The target is ribosomal RNA large subunit methyltransferase H from Heliobacterium modesticaldum. The site is the exposed edge of a β-sheet and the helices flanking it, where hydrophobic patches lie among many charged side chains.

Target sequence: MLHIRIVAVGKLKEKYLKEGLREYIKRLGAYSRLEIIEVPDEKVPDKPSDTEAALIKRKEGDRLLAAAGDKDYIGVALDPRGEMWSTEDLADKMRRWELYGPNLVVFFIGGTLGLSKEVHAVCKAKWSLSRLTFPHQLVRLILLEQVYRGCKVNRGETYHR

The starting minibinder, 63 residues long: HLSKAEKAAIKEASKVARRSFRKAKKKRGGKDDFMVIVIVEEDDQGNFTVTPVTSDDDDSVDQ

This is the structural model for those sequences.
């Protein structure tokens, strides 16, 4: 059984997002051990300088790295500039991670400014969920849906869209 | 860039998640239809707290 850890900047604010998260957790419990660790965000000024932005990203990134822990893992950065994967691509990667890799996969979700270079440096993959931009809180739910679809494909199960 | 206390609190979150998962699974007779969310927060006094949350068991998890 694949162990999945999601480390994310900020907590979900809206009740409907929390309820959606709990539903995916229930669905995913049959396929994987799932953990979500939410770390504090930094305040982002309206027009941060490049230096301010880098410092904010660095601090949030260091929190994410601490939350990922000290065990070996396969790091996956969620980043709009990453590679786009089909459902079948994700399913194949998850199957290979379970068979040949460390027992743990860590997905990294940054805050408003994105992930630091230090987070990217520990990741073996950079994944774009879409060319579209999503609020980082919604990214958690989108990620869980894609992981669930990957699990269904790997078990040969049909999933209606 | 993190204080020693913040880094230690956040690193503890993965251990809290494992303990909370084991307790919840045992309490639910081995069922896996739950999971653990761990929230790390900074309070008004600058202290960091680590709070596990499950779908059925918000108030019972101690670290």
């Amino acid at each position: 059984m694949l162990h999945i850890r999601i480390v994310a900047v900020g907590k979900l604010k809206e009740k409907y997002l929390k309820e959606g998260l709990r539903e995916y957790i229930k669905r995913l419990g049959a396929y994987s051990r799932l953990e979500i660790i939410e770390v504090p965000d930094e305040k982002v000024p309206d027009k941060p300088s490049d230096t301010e932005a880098a410092l904010i990203k660095r601090k949030e990134g260091d929190r994410l790295l601490a939350a990922a822990g000290d065990k070996d893992y396969i790091g996956v950065a969620l980043d709009p500039r990453g590679e786009m994967w089909s459902t079948e691509d994700l399913a194949d990667k998850m199957r290979r991670w379970e068979l040949y890799g460390p027992n743990l996969v860590v997905f990294f979700i940054g805050g408003t400014l994105g992930l630091s270079k230090e987070v990217h440096a520990v990741c073996k993959a950079k994944w774009s969920l879409s060319r579209l931009t999503f609020p980082h809180q919604l990214v958690r739910l989108i990620l869980l849906e894609q992981v669930y679809r990957g699990c269904k494909v790997n078990r040969g199960e049909t999933y209606h869209r | 860039h993190l204080s020693k206390a913040e880094k230690a609190a956040i690193k503890e979150a993965s251990k809290v998640a494992r303990r909370s998962f084991r307790k919840a699974k045992k309490k639910r007779g081995g069922k896996d239809d739950f999971m653990v969310i761990v929230i790390v927060e900074e309070d008004d006094q600058g202290n960091f707290t680590v709070t596990p949350v499950t779908s059925d068991d918000d108030d019972s998890v101690d670290q």

The binder's first strand pairs with the target's edge strand at Ile36 and Glu38, while its helix lies against target Arg63 and Ala66. All structures and shifts in binding described here come from computation, not experiment. Each step modifies the baseline, the best design so far.

We begin with Asp32Asn, in a binder loop where the aspartate only grazes target Gly29. Predicted affinity increases, and the change is kept. The asparagine settles against Gly29, perhaps because a neutral amide is easier to shield from water than a carboxylate.

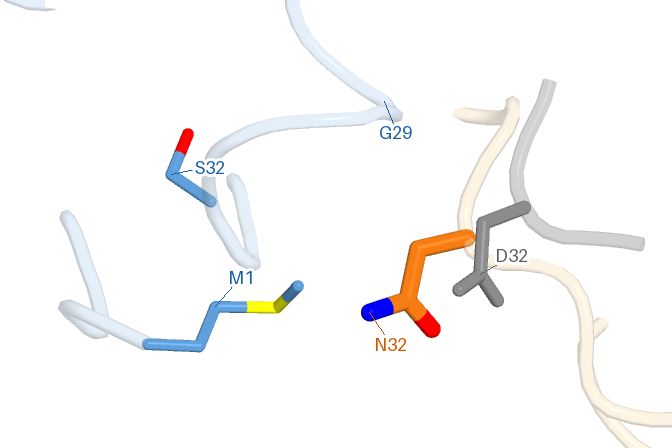
Asp32Asn near target Met1, Gly29 and Ser32, with the old side chain gray, the new one orange and target residues blue. Dashes in these pictures mark polar contacts in a single prediction; the text follows the consensus of the predictions, so the two can differ.

Next come Leu2Trp, Asp33Trp and Met35Val. Leu2 rests on target Asp62 and Arg63, Asp33 skims target Ile25 and Gly29, and Met35 reaches from the first strand to target Leu21, Ile25, Leu34 and Ile36. Computed binding goes down sharply. No reliable pose emerges, so added bulk and lost reach cannot be separated as causes.

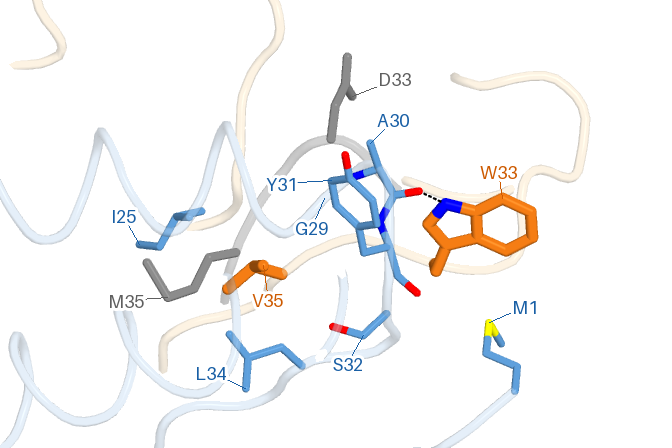
Met35Val and Asp33Trp with target Ile25, Gly29 and Leu34.

Met35Leu alters that same methionine alone. Predicted affinity is essentially unchanged, and methionine stays. Leucine keeps target Ile25 and exchanges the other contacts for Arg22, suggesting some latitude in how this patch is covered.

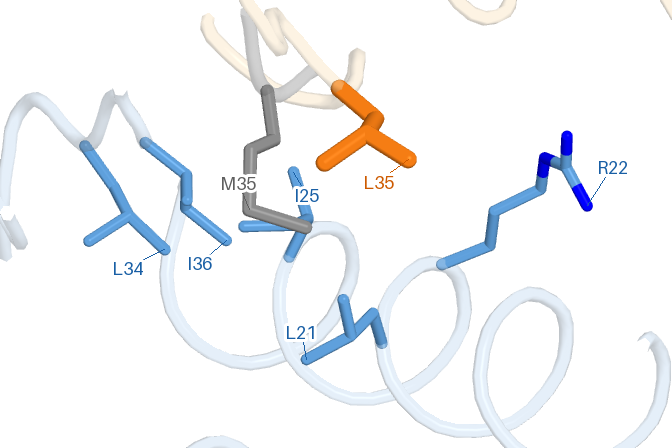
Met35Leu among target Leu21, Arg22, Ile25, Leu34 and Ile36.

Asp57Ala replaces a loop residue with no persistent target contact. The calculation favors it, and it joins the baseline. Alanine lies against target Lys26, probably using the hydrocarbon part of that side chain, although binder Ala17 loosens from target Glu35.

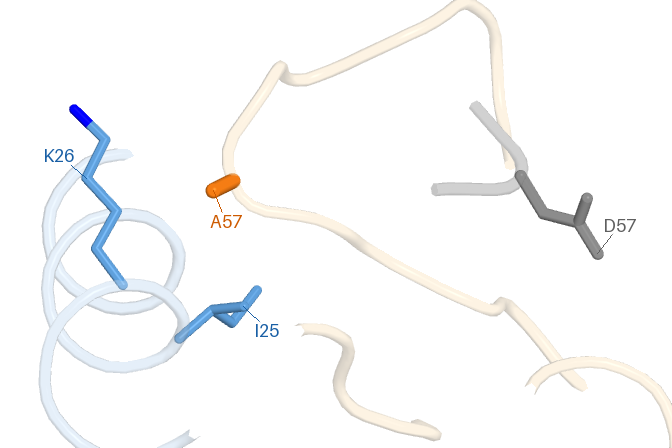
Asp57Ala beside target Ile25 and Lys26, with the old binder overlaid on the new pose.

Glu41Tyr and Ala57Ile replace, respectively, a first-strand glutamate salt-bridged to target Lys11 and the alanine on target Lys26. This is a far poorer predicted binder, with no dependable placement. Losing the charge pair could be responsible, as could crowding at position 57.

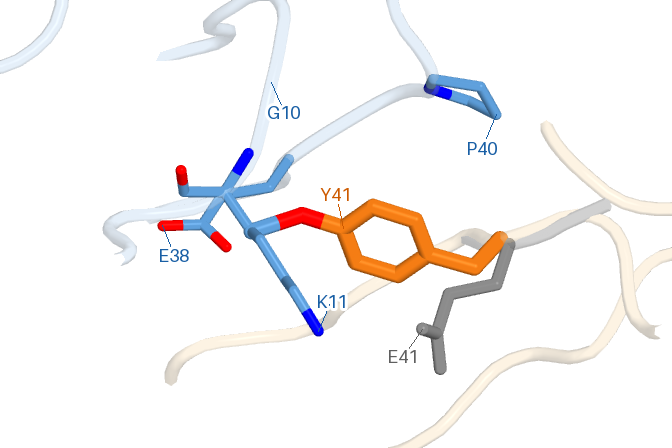
Glu41Tyr with target Lys11, Glu38 and Pro40.

The next step combines Leu2Ala, Met35Glu and Glu42Val. The leucine contacts target Asp62 and Arg63, the methionine covers target Ile25, Leu34 and Ile36, and the glutamate brushes target Pro40. The modelled interaction gets much weaker and its geometry uncertain. A charge on the hydrophobic patch is a plausible cause, though not an isolated one.

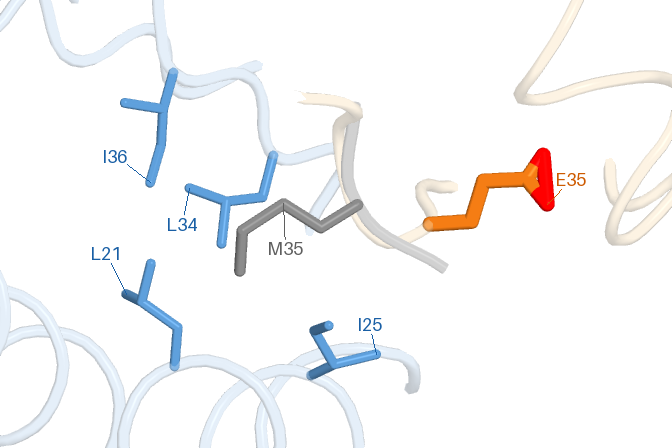
Met35Glu overlaid on the earlier pose, near target Ile25, Leu34 and Ile36.

Asn32Lys revisits the loop asparagine, now lying against target Met1 and Gly29. Predicted affinity decreases, so asparagine remains. Lysine hardly engages either residue, and since aspartate also ranks lower, a compact neutral group seems to suit this spot.

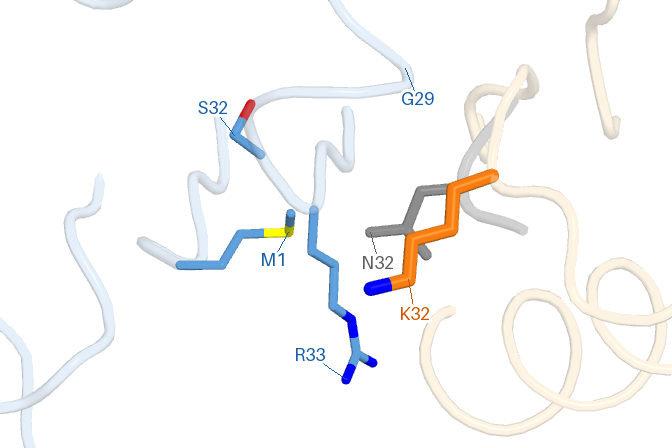
Asn32Lys with target Met1, Gly29, Ser32 and Arg33.

Val38Leu, Ile39Thr and Glu42Gln all fall on the pairing strand. Val38 makes backbone hydrogen bonds to target Ile36 and Glu38 and touches target Ile37; Ile39 just reaches target Lys11 and Glu38, as Glu42 does Pro40. The set is strongly disfavored by the calculation. Without a trustworthy pose, the contacts offer no explanation.

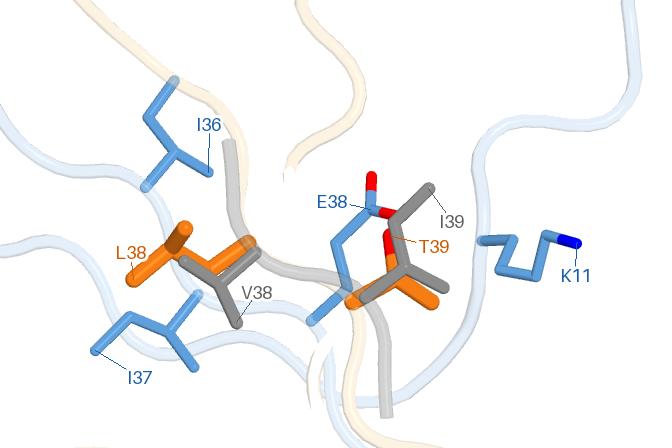
Val38Leu and Ile39Thr opposite target Lys11, Ile36, Ile37 and Glu38.

Glu41Tyr returns with Asp59Leu, replacing the partner of target Lys11 and a third-strand aspartate at the fringe of target Arg22. Computed binding drops steeply, and the binder cannot be placed with confidence. Both variants carrying Tyr41 behave this way, which implicates the salt bridge without proving its role.

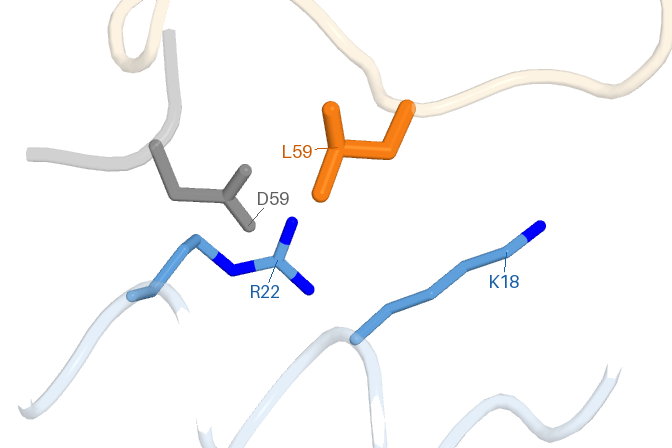
Asp59Leu overlaid on the earlier pose, near target Lys18 and Arg22.

Phe21Lys changes a helix residue whose ring lies on target Arg33. The result is a much poorer predicted binder. Lysine forms a salt bridge with target Glu35, and binder Ser14 gains a hydrogen bond to the backbone of target Ala67. Apparently neither compensates for losing the ring and putting a positive charge beside Arg33.

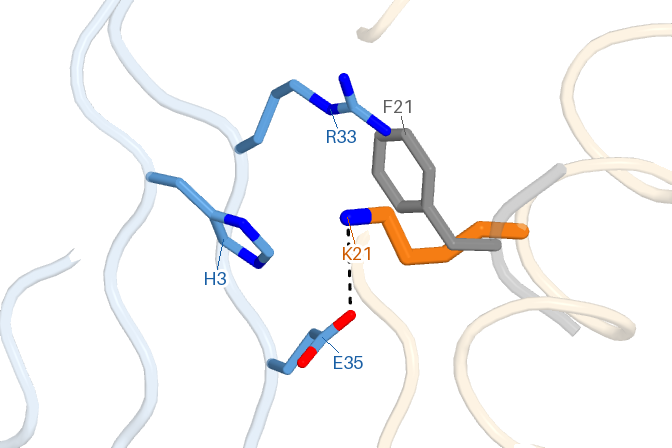
Phe21Lys with target His3, Arg33 and Glu35.

Phe21Arg, Met35Ile and Glu42Lys replace that ring, the methionine on the hydrophobic patch and the glutamate near target Pro40. The modelled interaction gets weaker. Arg21 contacts target Arg33 and pairs with Glu35, and Ile35 preserves the patch contacts, but Lys42 approaches target Lys59 and Arg63. Repulsion there may add to the cost of removing the ring.

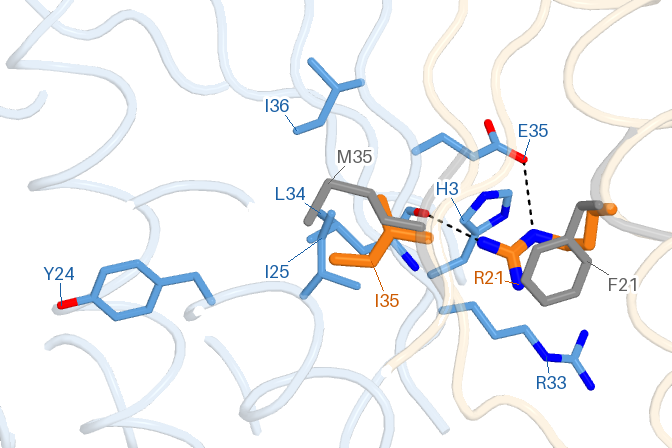
Met35Ile and Phe21Arg with target Ile25, Arg33, Glu35 and Ile36.

Leu2Tyr, Ala17Phe and Asp33Leu follow. Leu2 sits on target Asp62 and Arg63, while Ala17 lightly touches target Glu35 and Ile37, and Asp33 target Ile25 and Gly29. Predicted affinity decreases greatly, leaving no credible pose. The larger side chains may simply not fit.

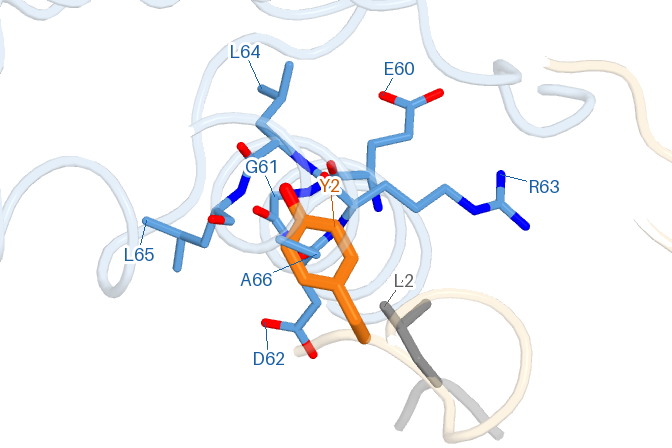
Leu2Tyr overlaid on the earlier pose, near target Asp62, Arg63 and Ala66.

Ile10Val shortens a helix residue resting on target Arg63, Ala66 and Ala67, while Ile39Thr alters the strand residue loosely touching target Lys11 and Glu38. Computed binding goes up, and both are carried forward. Valine keeps the same partners, and threonine closes on both of its neighbors, hydrogen bonding to Glu38. That bond may contribute to the gain, which comes despite a lost salt bridge between binder Lys11 and target Asp70.

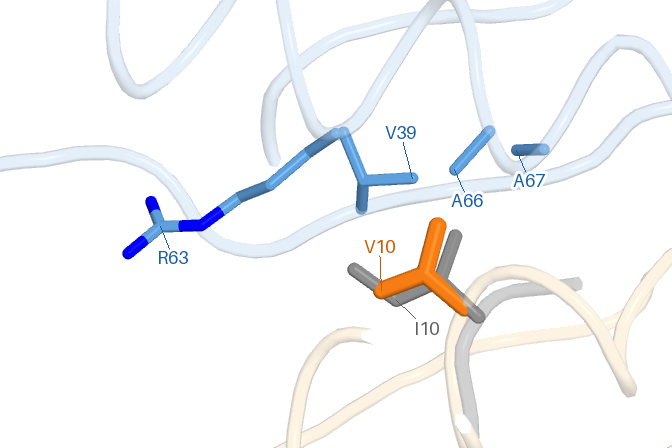
Ile10Val against target Val39, Arg63, Ala66 and Ala67.

On the second strand, Ser55Leu replaces a serine that scarcely reaches target Arg22 and Ile25. This is a better predicted binder and becomes the baseline. Leucine spreads over target Leu21, Arg22 and Ile25, probably burying more nonpolar surface, and the backbone of binder Asp56 gains a hydrogen bond to Arg22.

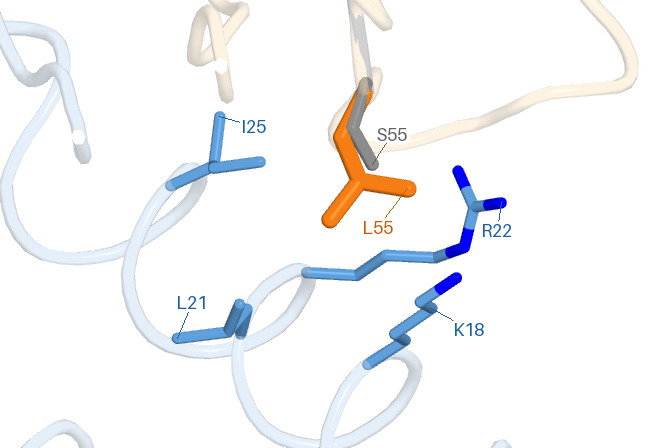
Ser55Leu with target Lys18, Leu21, Arg22 and Ile25.

Glu6Arg and Ala17Ile both lie in the helix, where the glutamate forms a salt bridge with target Arg63 and the alanine grazes target Glu35 and Ile37. The calculation heavily disfavors the pair. Isoleucine now contacts both neighbors, while Arg6 sets like charge against Arg63. The charge reversal is the likelier cause, though it is not tested alone.

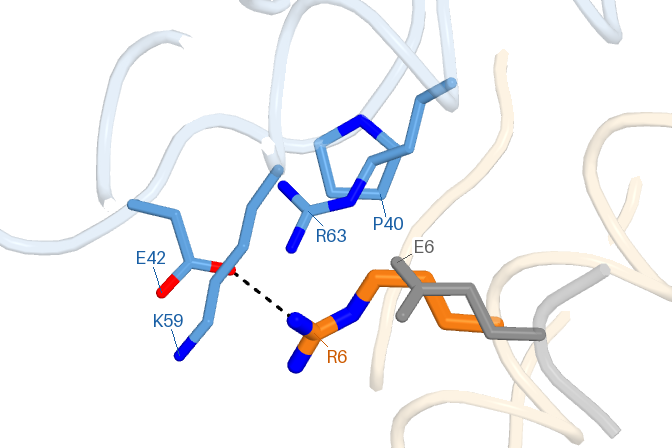
Glu6Arg near target Pro40, Glu42, Lys59 and Arg63.

Val10Leu, Asp56Tyr and Asp59Gly come together. The valine touches target Arg63 and Ala66, and both aspartates engage target Arg22, Asp56 through its backbone and Asp59 by a salt bridge. The modelled interaction gets stronger, and all three are kept. Leu10 additionally reaches target Val39, whereas Tyr56 only skims target Ile25 and Gly59 target Arg22. Binder Leu55 also loses target Leu21 and Arg22, and Ala57 loses target Lys26. Fuller packing at position 10 may help, but the contacts explain the gain poorly.

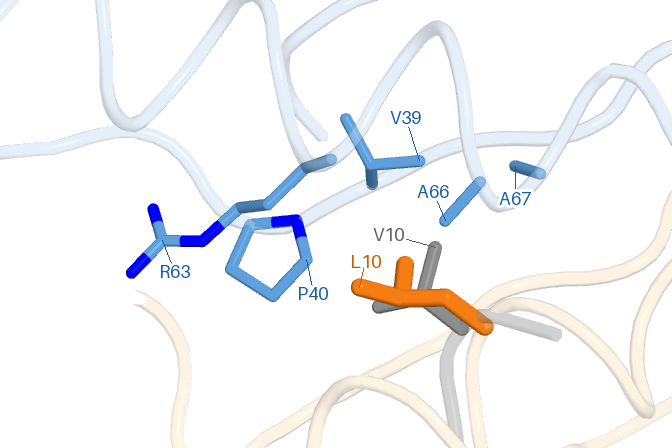
Val10Leu among target Val39, Arg63, Ala66 and Ala67.

Val36Ile enlarges a strand residue whose backbone bonds to target Ile36. Computed binding holds level, so valine stays. A further backbone hydrogen bond appears, to target Leu34, possibly offset by binder Asn32 shifting from target Gly29 to Ser32.

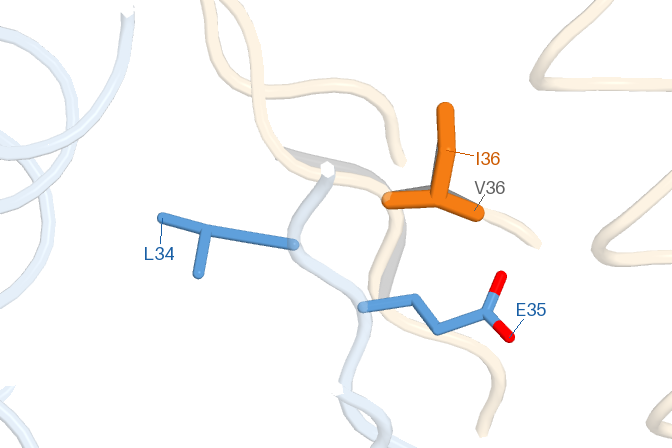
Val36Ile beside target Leu34 and Glu35.

Phe48Tyr adds a hydroxyl to a second-strand residue with no lasting target contact. Predicted affinity stays about the same, and the baseline stands. Tyrosine also remains clear of the target, which presumably explains the indifference.

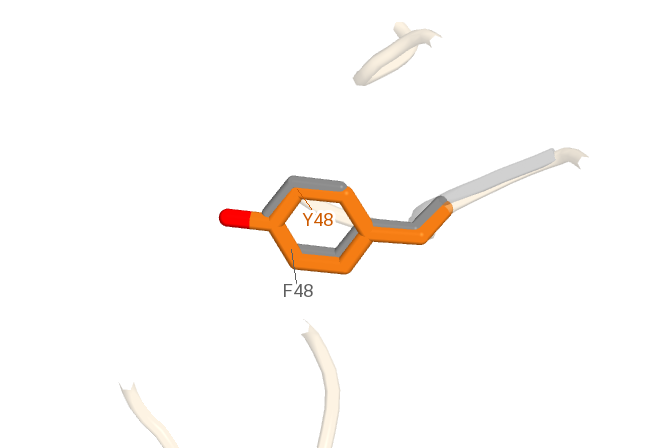
Phe48Tyr, with no target residue near enough to draw.

The best design is thus the baseline carrying Ile10Leu, Asp32Asn, Ile39Thr, Ser55Leu, Asp56Tyr, Asp57Ala and Asp59Gly. It is a far better predicted binder than the start, with a confidently modelled interface.

Its sequence: HLSKAEKAALKEASKVARRSFRKAKKKRGGKNDFMVIVTVEEDDQGNFTVTPVTLYADGSVDQ

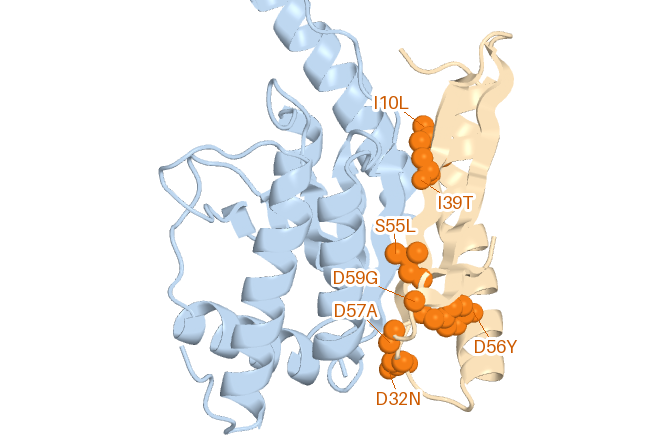
The final complex, with the target pale blue, the binder pale orange and side chains differing from the start as orange spheres.

Against this target, the predictions favor a binder strand whose backbone pairs with the sheet edge at positions 36, 38 and 40. Along it they favor a hydrophobic residue at 35, with methionine and leucine comparable, and probably threonine at 39 for target Glu38 and glutamate at 41 for target Lys11. On the helix side, the preferred arrangement has aliphatic residues at 2 and 10 and an acid at 6 around target Arg63, although these rest on combined changes. Single changes support phenylalanine at 21 against target Arg33, neutral asparagine at 32, leucine at 55 and alanine at 57, though the last two lose contacts in the final design. The predictions argue against lysine at 21 or 32 and, less directly, against positive charge at 6 or 42, an acid at 35, and several bulky replacements at once.